Interviewer: The binder covers a sheet of strands and its neighboring loops on the bacterial alginate biosynthesis protein AlgA.

The target sequence is: MDQNIEHKIYTRPWGTYQTLKISKTCQVKWIEVNPQSKLSLQKHKKRSEHWVIVKGHPLIIVDKMKKKFSENEHVFIPKEGVHRIENDTDQKVIIVEVQIGSYLGEDDIIRLEDVYGRS

The starting minibinder, 91 residues long, is: GSSSELLETAKRVLRAVIATLKREAKKEGMSAKEARALILDVPEALIEFFAEYYKENGGLSDEEAEELYEELETALARLMAFDDSLFKSNQ

Predicted complex (target, then binder):
Amino acid sequence: MDQNIEHKIYTRPWGTYQTLKISKTCQVKWIEVNPQSKLSLQKHKKRSEHWVIVKGHPLIIVDKMKKKFSENEHVFIPKEGVHRIENDTDQKVIIVEVQIGSYLGEDDIIRLEDVYGRS
Amino acid sequence: GSSSELLETAKRVLRAVIATLKREAKKEGMSAKEARALILDVPEALIEFFAEYYKENGGLSDEEAEELYEELETALARLMAFDDSLFKSNQ
């Protein structure tokens, strides 16, 4: 499984991500979201996530919550929480994502809305 | 931003991540050993990353990046000194 290699930059249509640290129960990612871009709506069964806003003003969905966040705010995404981050601004958005759970594999991702026709 | 603004941003992110790890370790019932490993390893990885990232992308010189790294290590040491209950397992 060649996913989430520490410090490897993975490029997507919406931006980039990389794992800064991974263990059995925790993974920390640096995520950059391009201007005028958004990720797919998704959820995970076996992990929760915490997002710390480093730069920018993302629009964030978590279940029924949808609001703009500012730098240095923290967002909690519970297990099974439906979530998305969107950058509708002209500046890059950057977050640090802390994943906590019993299983952190990418095959735990369930995409509910496919914005970019992912294969 | 200036190197001073980048430093303050990095310090705030570092504090938020450490607070998150402490809360989640307690909530998930992690052993003291597991929690200590995360709380030591994750902040160090962030510090190394901030220094490198801002050198490559934030306009910092090598000297400014080294200074940022040193300032973040100092901040981490202070955070760990104030919260040594995580390292006192002797009852």

How do they meet?

Designer: The binder's first helix crosses target H50, V52 and V98, while its second covers target L20, K21 and W30. All structures and binding outcomes here are predictions, with no measurements behind them.

Interviewer: What does L21M/E24Q/F50M do?

Designer: Binder L21 grazes target C26, V98 and I100, E24 hydrogen-bonds to target H50, and F50 touches target W30. The variant is expected to be a stronger binder and becomes the parent sequence. M21 settles against target C26 and V98, Q24 loses the hydrogen bond but stays in contact, and M50 keeps W30. Flexible methionine may fit better, though no swap is isolated.

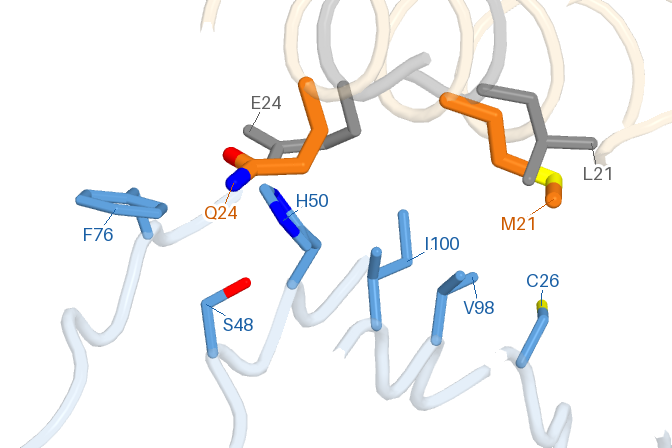
E24Q and L21M near target C26, H50, V98 and I100, with old side chains gray, new ones orange and target residues blue. Throughout, dashed lines are the polar contacts of just the one model drawn; the text counts only contacts that most of the models share.

Interviewer: And T9I/V17I/Y54F?

Designer: Binder T9 and Y54 both skim target V54, and V17 rests on target V96 and V98. A much weaker binder is expected. I17 adds target V52, but binder R12 loses its hydrogen bond to target N72. Extra bulk may disturb the first helix's seating.

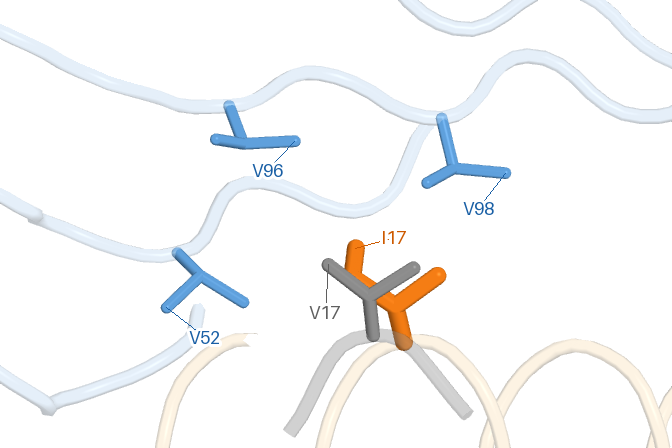
V17I beside target V52, V96 and V98.

Interviewer: What about T9I/A16V/A25S?

Designer: Besides that light T9 contact, binder A16 touches target V52, and A25 has no steady partner. This is expected to be a far weaker binder. The pose shifts, with I9 meeting target V54 and N72, and V16 reaching target H50 and H74. Those added contacts don't explain the decline.

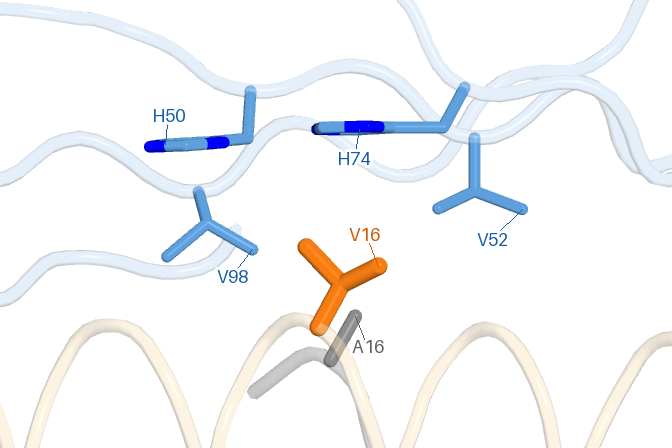
A16V near target H50, V52 and H74, with the old binder laid onto the new pose.

Interviewer: How does A16V/L38E fare?

Designer: Binder A16 sits on target V52, and L38 on target I100. Expected to be a stronger binder, this becomes the parent sequence. The pose shifts, and V16 spans target H50, V52 and H74. E38 hydrogen-bonds to target S23 and T25 and to the backbone of K24 and T25. A carboxylate suits a loop offering hydroxyls and backbone amides, though either swap could contribute.

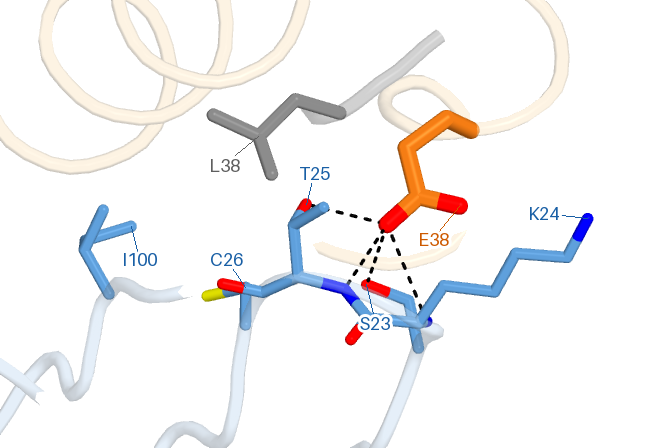
L38E beside target S23, K24, T25 and I100.

Interviewer: What happens with R12L/A25S?

Designer: Binder R12 lies against target V52 and hydrogen-bonds to the backbone of N72, while A25 lacks a partner. It is expected to be about as strong a binder, so the parent sequence stays. L12 touches target V52, N72 and E73, perhaps making up for the lost bond.

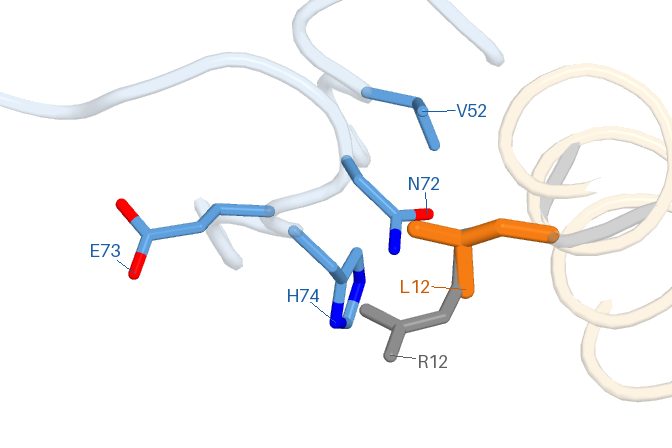
R12L near target V52, N72 and E73.

Interviewer: And T9I/V42T/A51V?

Designer: Binder T9 now rests on target V54 and V42 on target K21; A51 makes no lasting contact. The result is expected to be a weaker binder. I9 adds target N72 and T42 keeps K21, but binder E38 loses target K24. A loosened hold on that loop may be the cost.

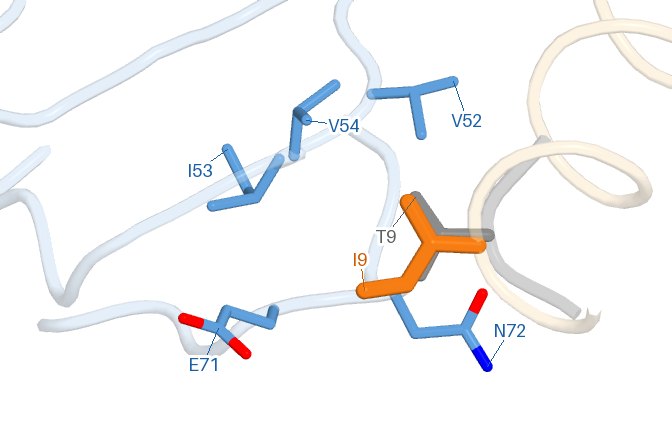
T9I near target V54 and N72.

Interviewer: What about E38R/A45M/F49L?

Designer: Binder E38 holds the target's S23 loop, A45 touches target K21, and F49 covers target Q18, L20 and W30. A far weaker binder is expected. R38 bonds only to S23, M45 meets target H7 and L20 instead, and L49 loses Q18. Arginine donates hydrogen bonds, so it probably cannot replace an acceptor facing backbone amides.

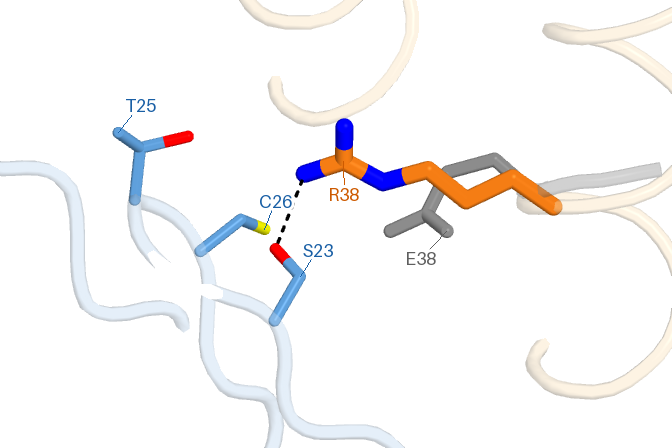
E38R near target S23 and T25, with the old binder laid onto the new pose.

Interviewer: And V16F/A45V?

Designer: Binder V16 sits among target H50, V52 and H74, and A45 against target K21. This variant is expected to be a much weaker binder. F16 adds target W51, V45 trades K21 for target H7 and L20, and binder R12 loses its backbone bond. Either larger side chain could be crowding the interface.

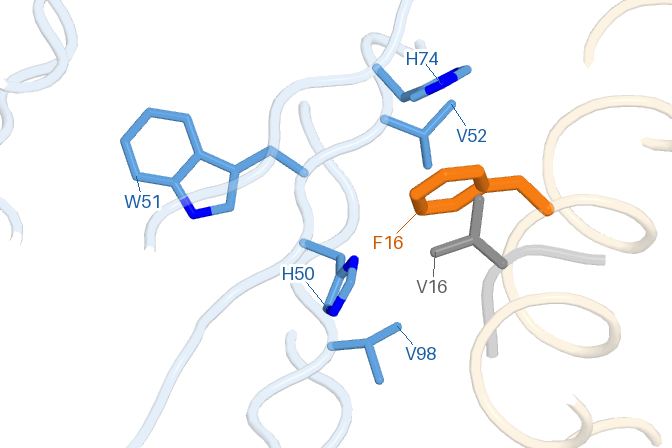
V16F among target H50, W51, V52 and H74.

Interviewer: How about S3A/R12L/R23D?

Designer: Binder S3 has no steady partner, R12 contacts target V52 and N72, and R23 brushes target H50. The expectation is a binder of similar strength, and the parent sequence stands. L12 again meets target V52, N72 and E73, while A3 and D23 engage nothing steadily. Arginine seems dispensable at both positions.

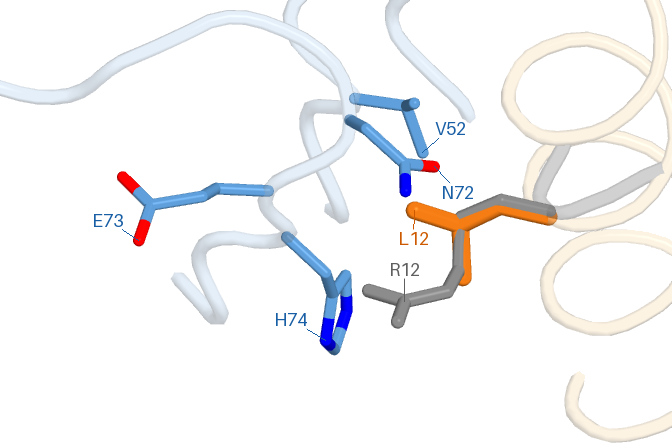
R12L beside target V52, N72 and E73.

Interviewer: What does M21Y/M30G/E38A do?

Designer: Binder M21 touches target C26, M30 grazes target T25, and E38 bonds to the same loop. It is expected to be a far weaker binder. Y21 keeps C26, but G30 and A38 lose contact. Alanine has no side-chain acceptor, a plausible cause among these swaps.

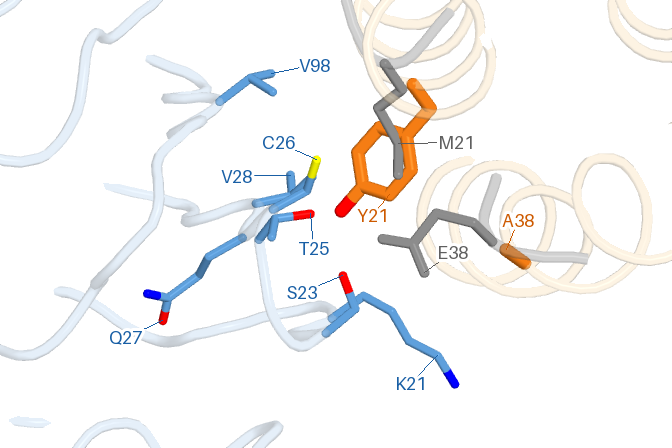
M21Y and E38A near target S23, T25 and C26.

Interviewer: And Q24S/M30V/E38F?

Designer: Binder Q24 lies against target T25, I100 and G101, while M30 and E38 meet the loop as before. A much weaker binder is expected. In a shifted pose, S24 hydrogen-bonds to target H50, V30 touches T25, and F38 merely leans on target S23. These gains apparently cannot replace the glutamate's bonds.

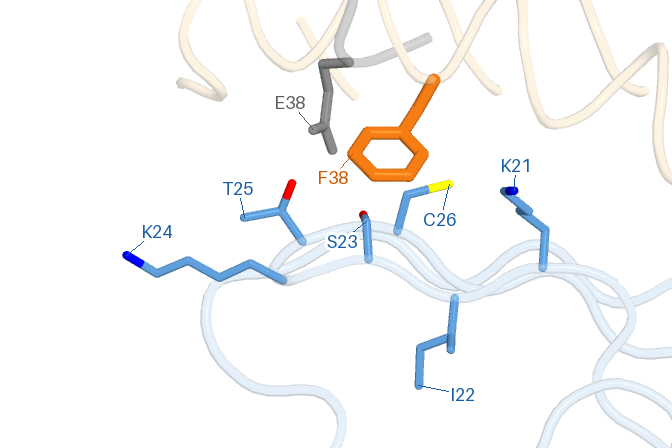
E38F near target S23, K24 and T25.

Interviewer: What about T20V/E38K/A45L?

Designer: Binder T20 touches target H50 and I100, E38 holds the loop, and A45 meets target K21. This is expected to be a far weaker binder. V20 and L45 keep those partners, but K38 only skims target S23 and T25. Lysine's positive charge likely suits that loop poorly.

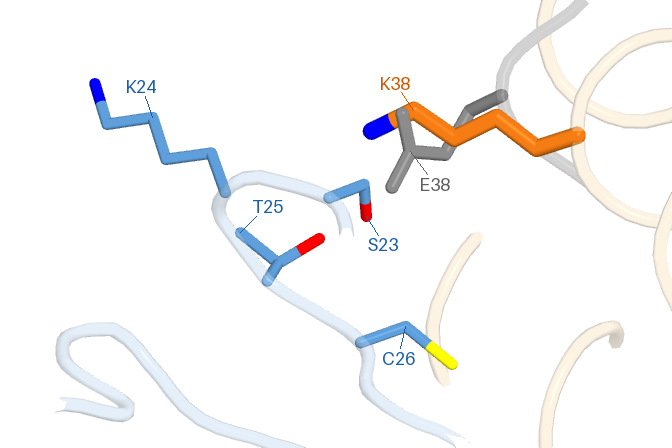
E38K beside target S23, K24 and T25.

Interviewer: And R23H/F49L/Y54N?

Designer: Binder R23 brushes target H50, F49 covers target Q18, L20 and W30, and Y54 rests on target V54. The variant is expected to be a weaker binder. L49 loses Q18, and neither H23 nor N54 finds a steady partner. Losing the aromatic rings probably leaves less surface buried.

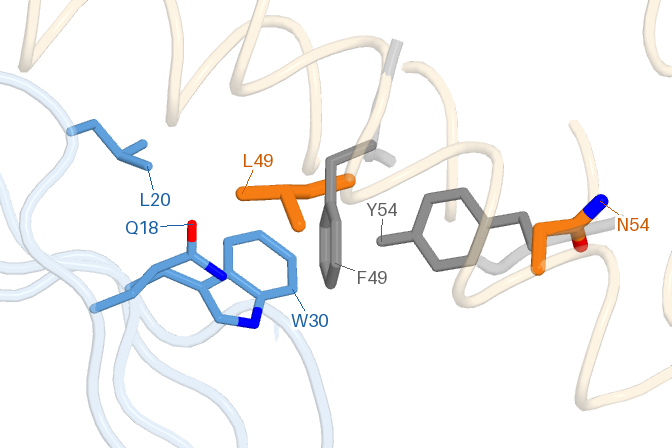
F49L and Y54N with target Q18, L20 and W30, the old binder laid onto the new pose.

Interviewer: How does E28D/E38Q fare?

Designer: Binder E28 touches target T25, alongside E38's hydrogen bonds. A far weaker binder is expected. The shorter D28 hardly reaches T25, and Q38 makes no stable contact. Glutamine is nearly glutamate's shape, which suggests the charge matters, although E28D may share the blame.

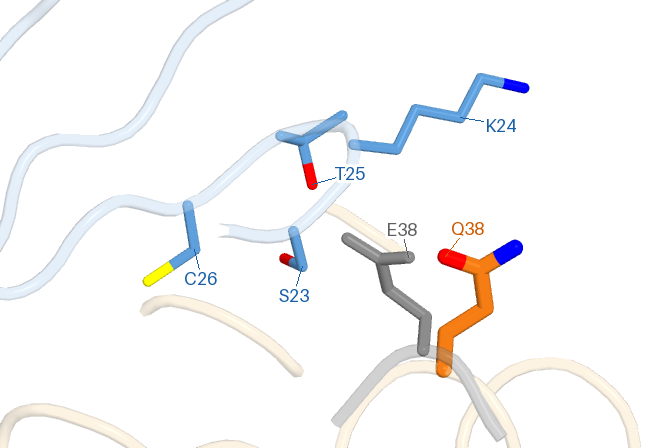
E38Q near target S23, K24 and T25.

Interviewer: What about T9R/F49V?

Designer: Binder T9 sits on target V54, and F49 on target Q18, L20 and W30. It is expected to be a much weaker binder. R9 forms a salt bridge with target E71, but V49 retains only W30. Valine is probably too small for that patch.

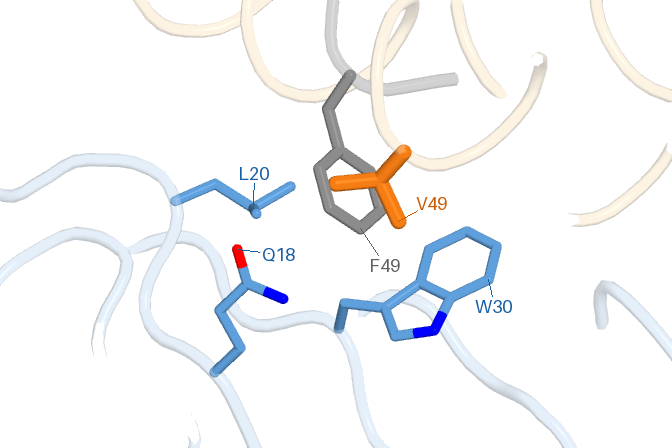
F49V near target Q18, L20 and W30.

Interviewer: And T20A/M21L?

Designer: Binder T20 meets target H50 and I100, and M21 meets target C26. A weaker binder is expected. A20 and L21 keep those contacts, yet binder E38 loses its bonds to target S23 and T25. Local packing may help position the glutamate.

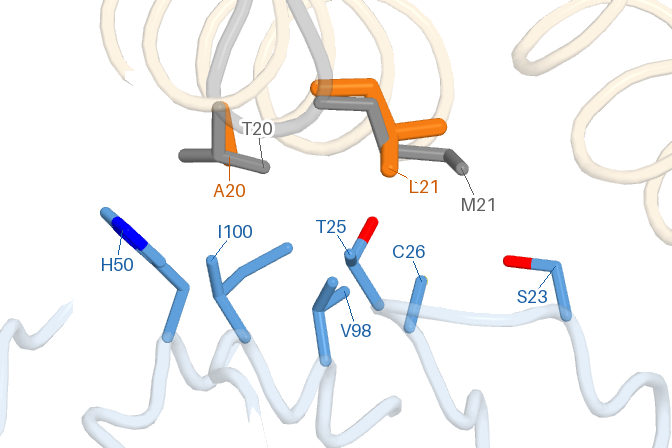
M21L and T20A near target C26, H50 and I100.

Interviewer: What happens with T9Q/E28T?

Designer: Binder T9 touches target V54, and E28 target T25. This is expected to be a far weaker binder. Q9 gains a hydrogen bond to V54's backbone, but T28 loses contact and the pose shifts. Binder R12 and V16 each lose partners, suggesting a less well-seated helix.

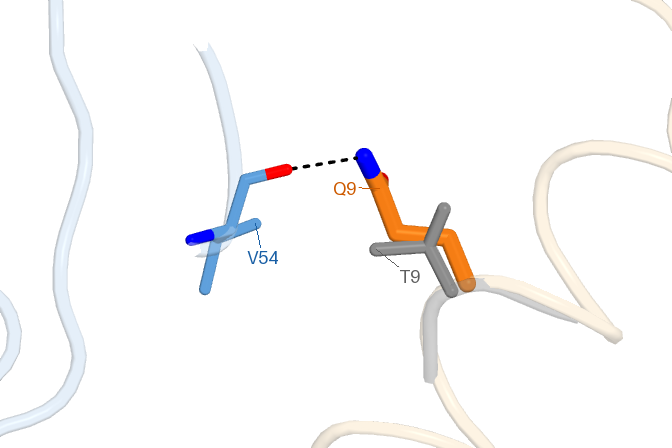
T9Q beside target V54, with the old binder laid onto the new pose.

Interviewer: And R12Y/K27R/E38I?

Designer: Binder R12 contacts target V52 and N72, K27 sits near the like-charged target K79, and E38 holds the loop. The expectation is a much weaker binder. Y12 meets the same residues leucine does, R27 has no steady partner, and I38 only grazes target S23 and T25. The missing loop bonds are again the likeliest cause.

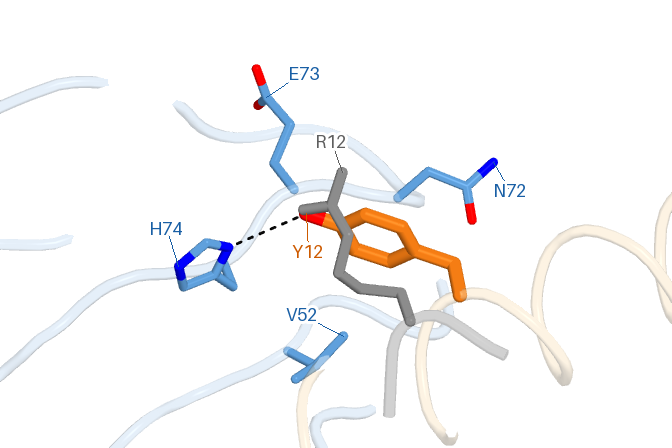
R12Y near target V52, N72 and E73.

Interviewer: What about V42P/L46F?

Designer: Binder V42 rests on target K21, and L46 on target V28. A far weaker binder is expected. P42 keeps K21, while F46 meets target L20 and V96 instead. Proline may distort the helix, or the ring may fit poorly.

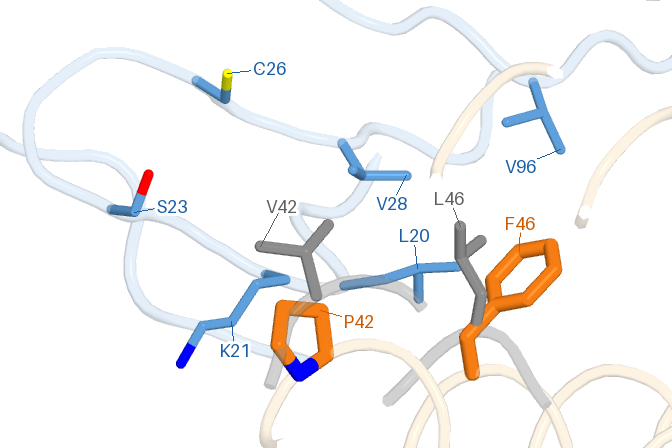
L46F and V42P near target L20, K21, V28 and V96.

Interviewer: Which design comes out best?

Designer: The one combining L21M/E24Q/F50M with A16V/L38E. It is expected to be a stronger binder than the start, and its interface is confidently predicted.

Its sequence is: GSSSELLETAKRVLRVVIATMKRQAKKEGMSAKEARAEILDVPEALIEFMAEYYKENGGLSDEEAEELYEELETALARLMAFDDSLFKSNQ

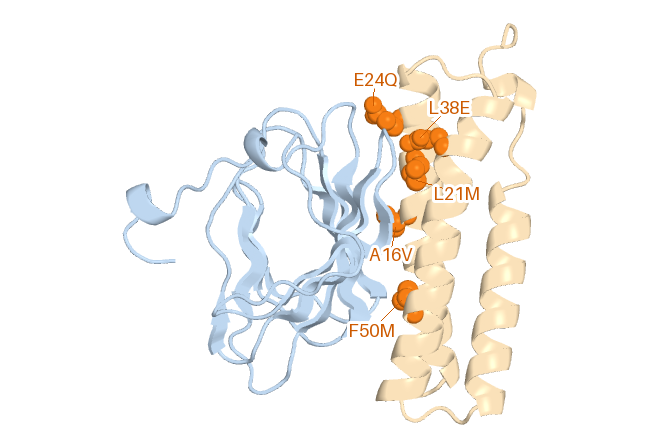
The final complex, with the target pale blue, the binder pale orange and side chains changed from the start as orange spheres.

Interviewer: So what does this target want?

Designer: The predictions favor glutamate at binder position 38, accepting hydrogen bonds from target S23, K24 and T25. Every variant replacing it fares far worse, though always alongside other swaps. They also favor compact side chains on the first helix, with V13, V16, V17 and T20 over target H50, V52, V96, V98 and I100, and M21 against target C26. On the second helix, aromatic F49 and Y53 cover target W30, with Y54 on target V54. Binder position 12 tolerates leucine.

The modelled losses argue against larger residues at binder positions 9 and 45, phenylalanine at 16, smaller residues at 28 and 49, and proline in the second helix. Since those swaps come in combinations, each warning is an inference.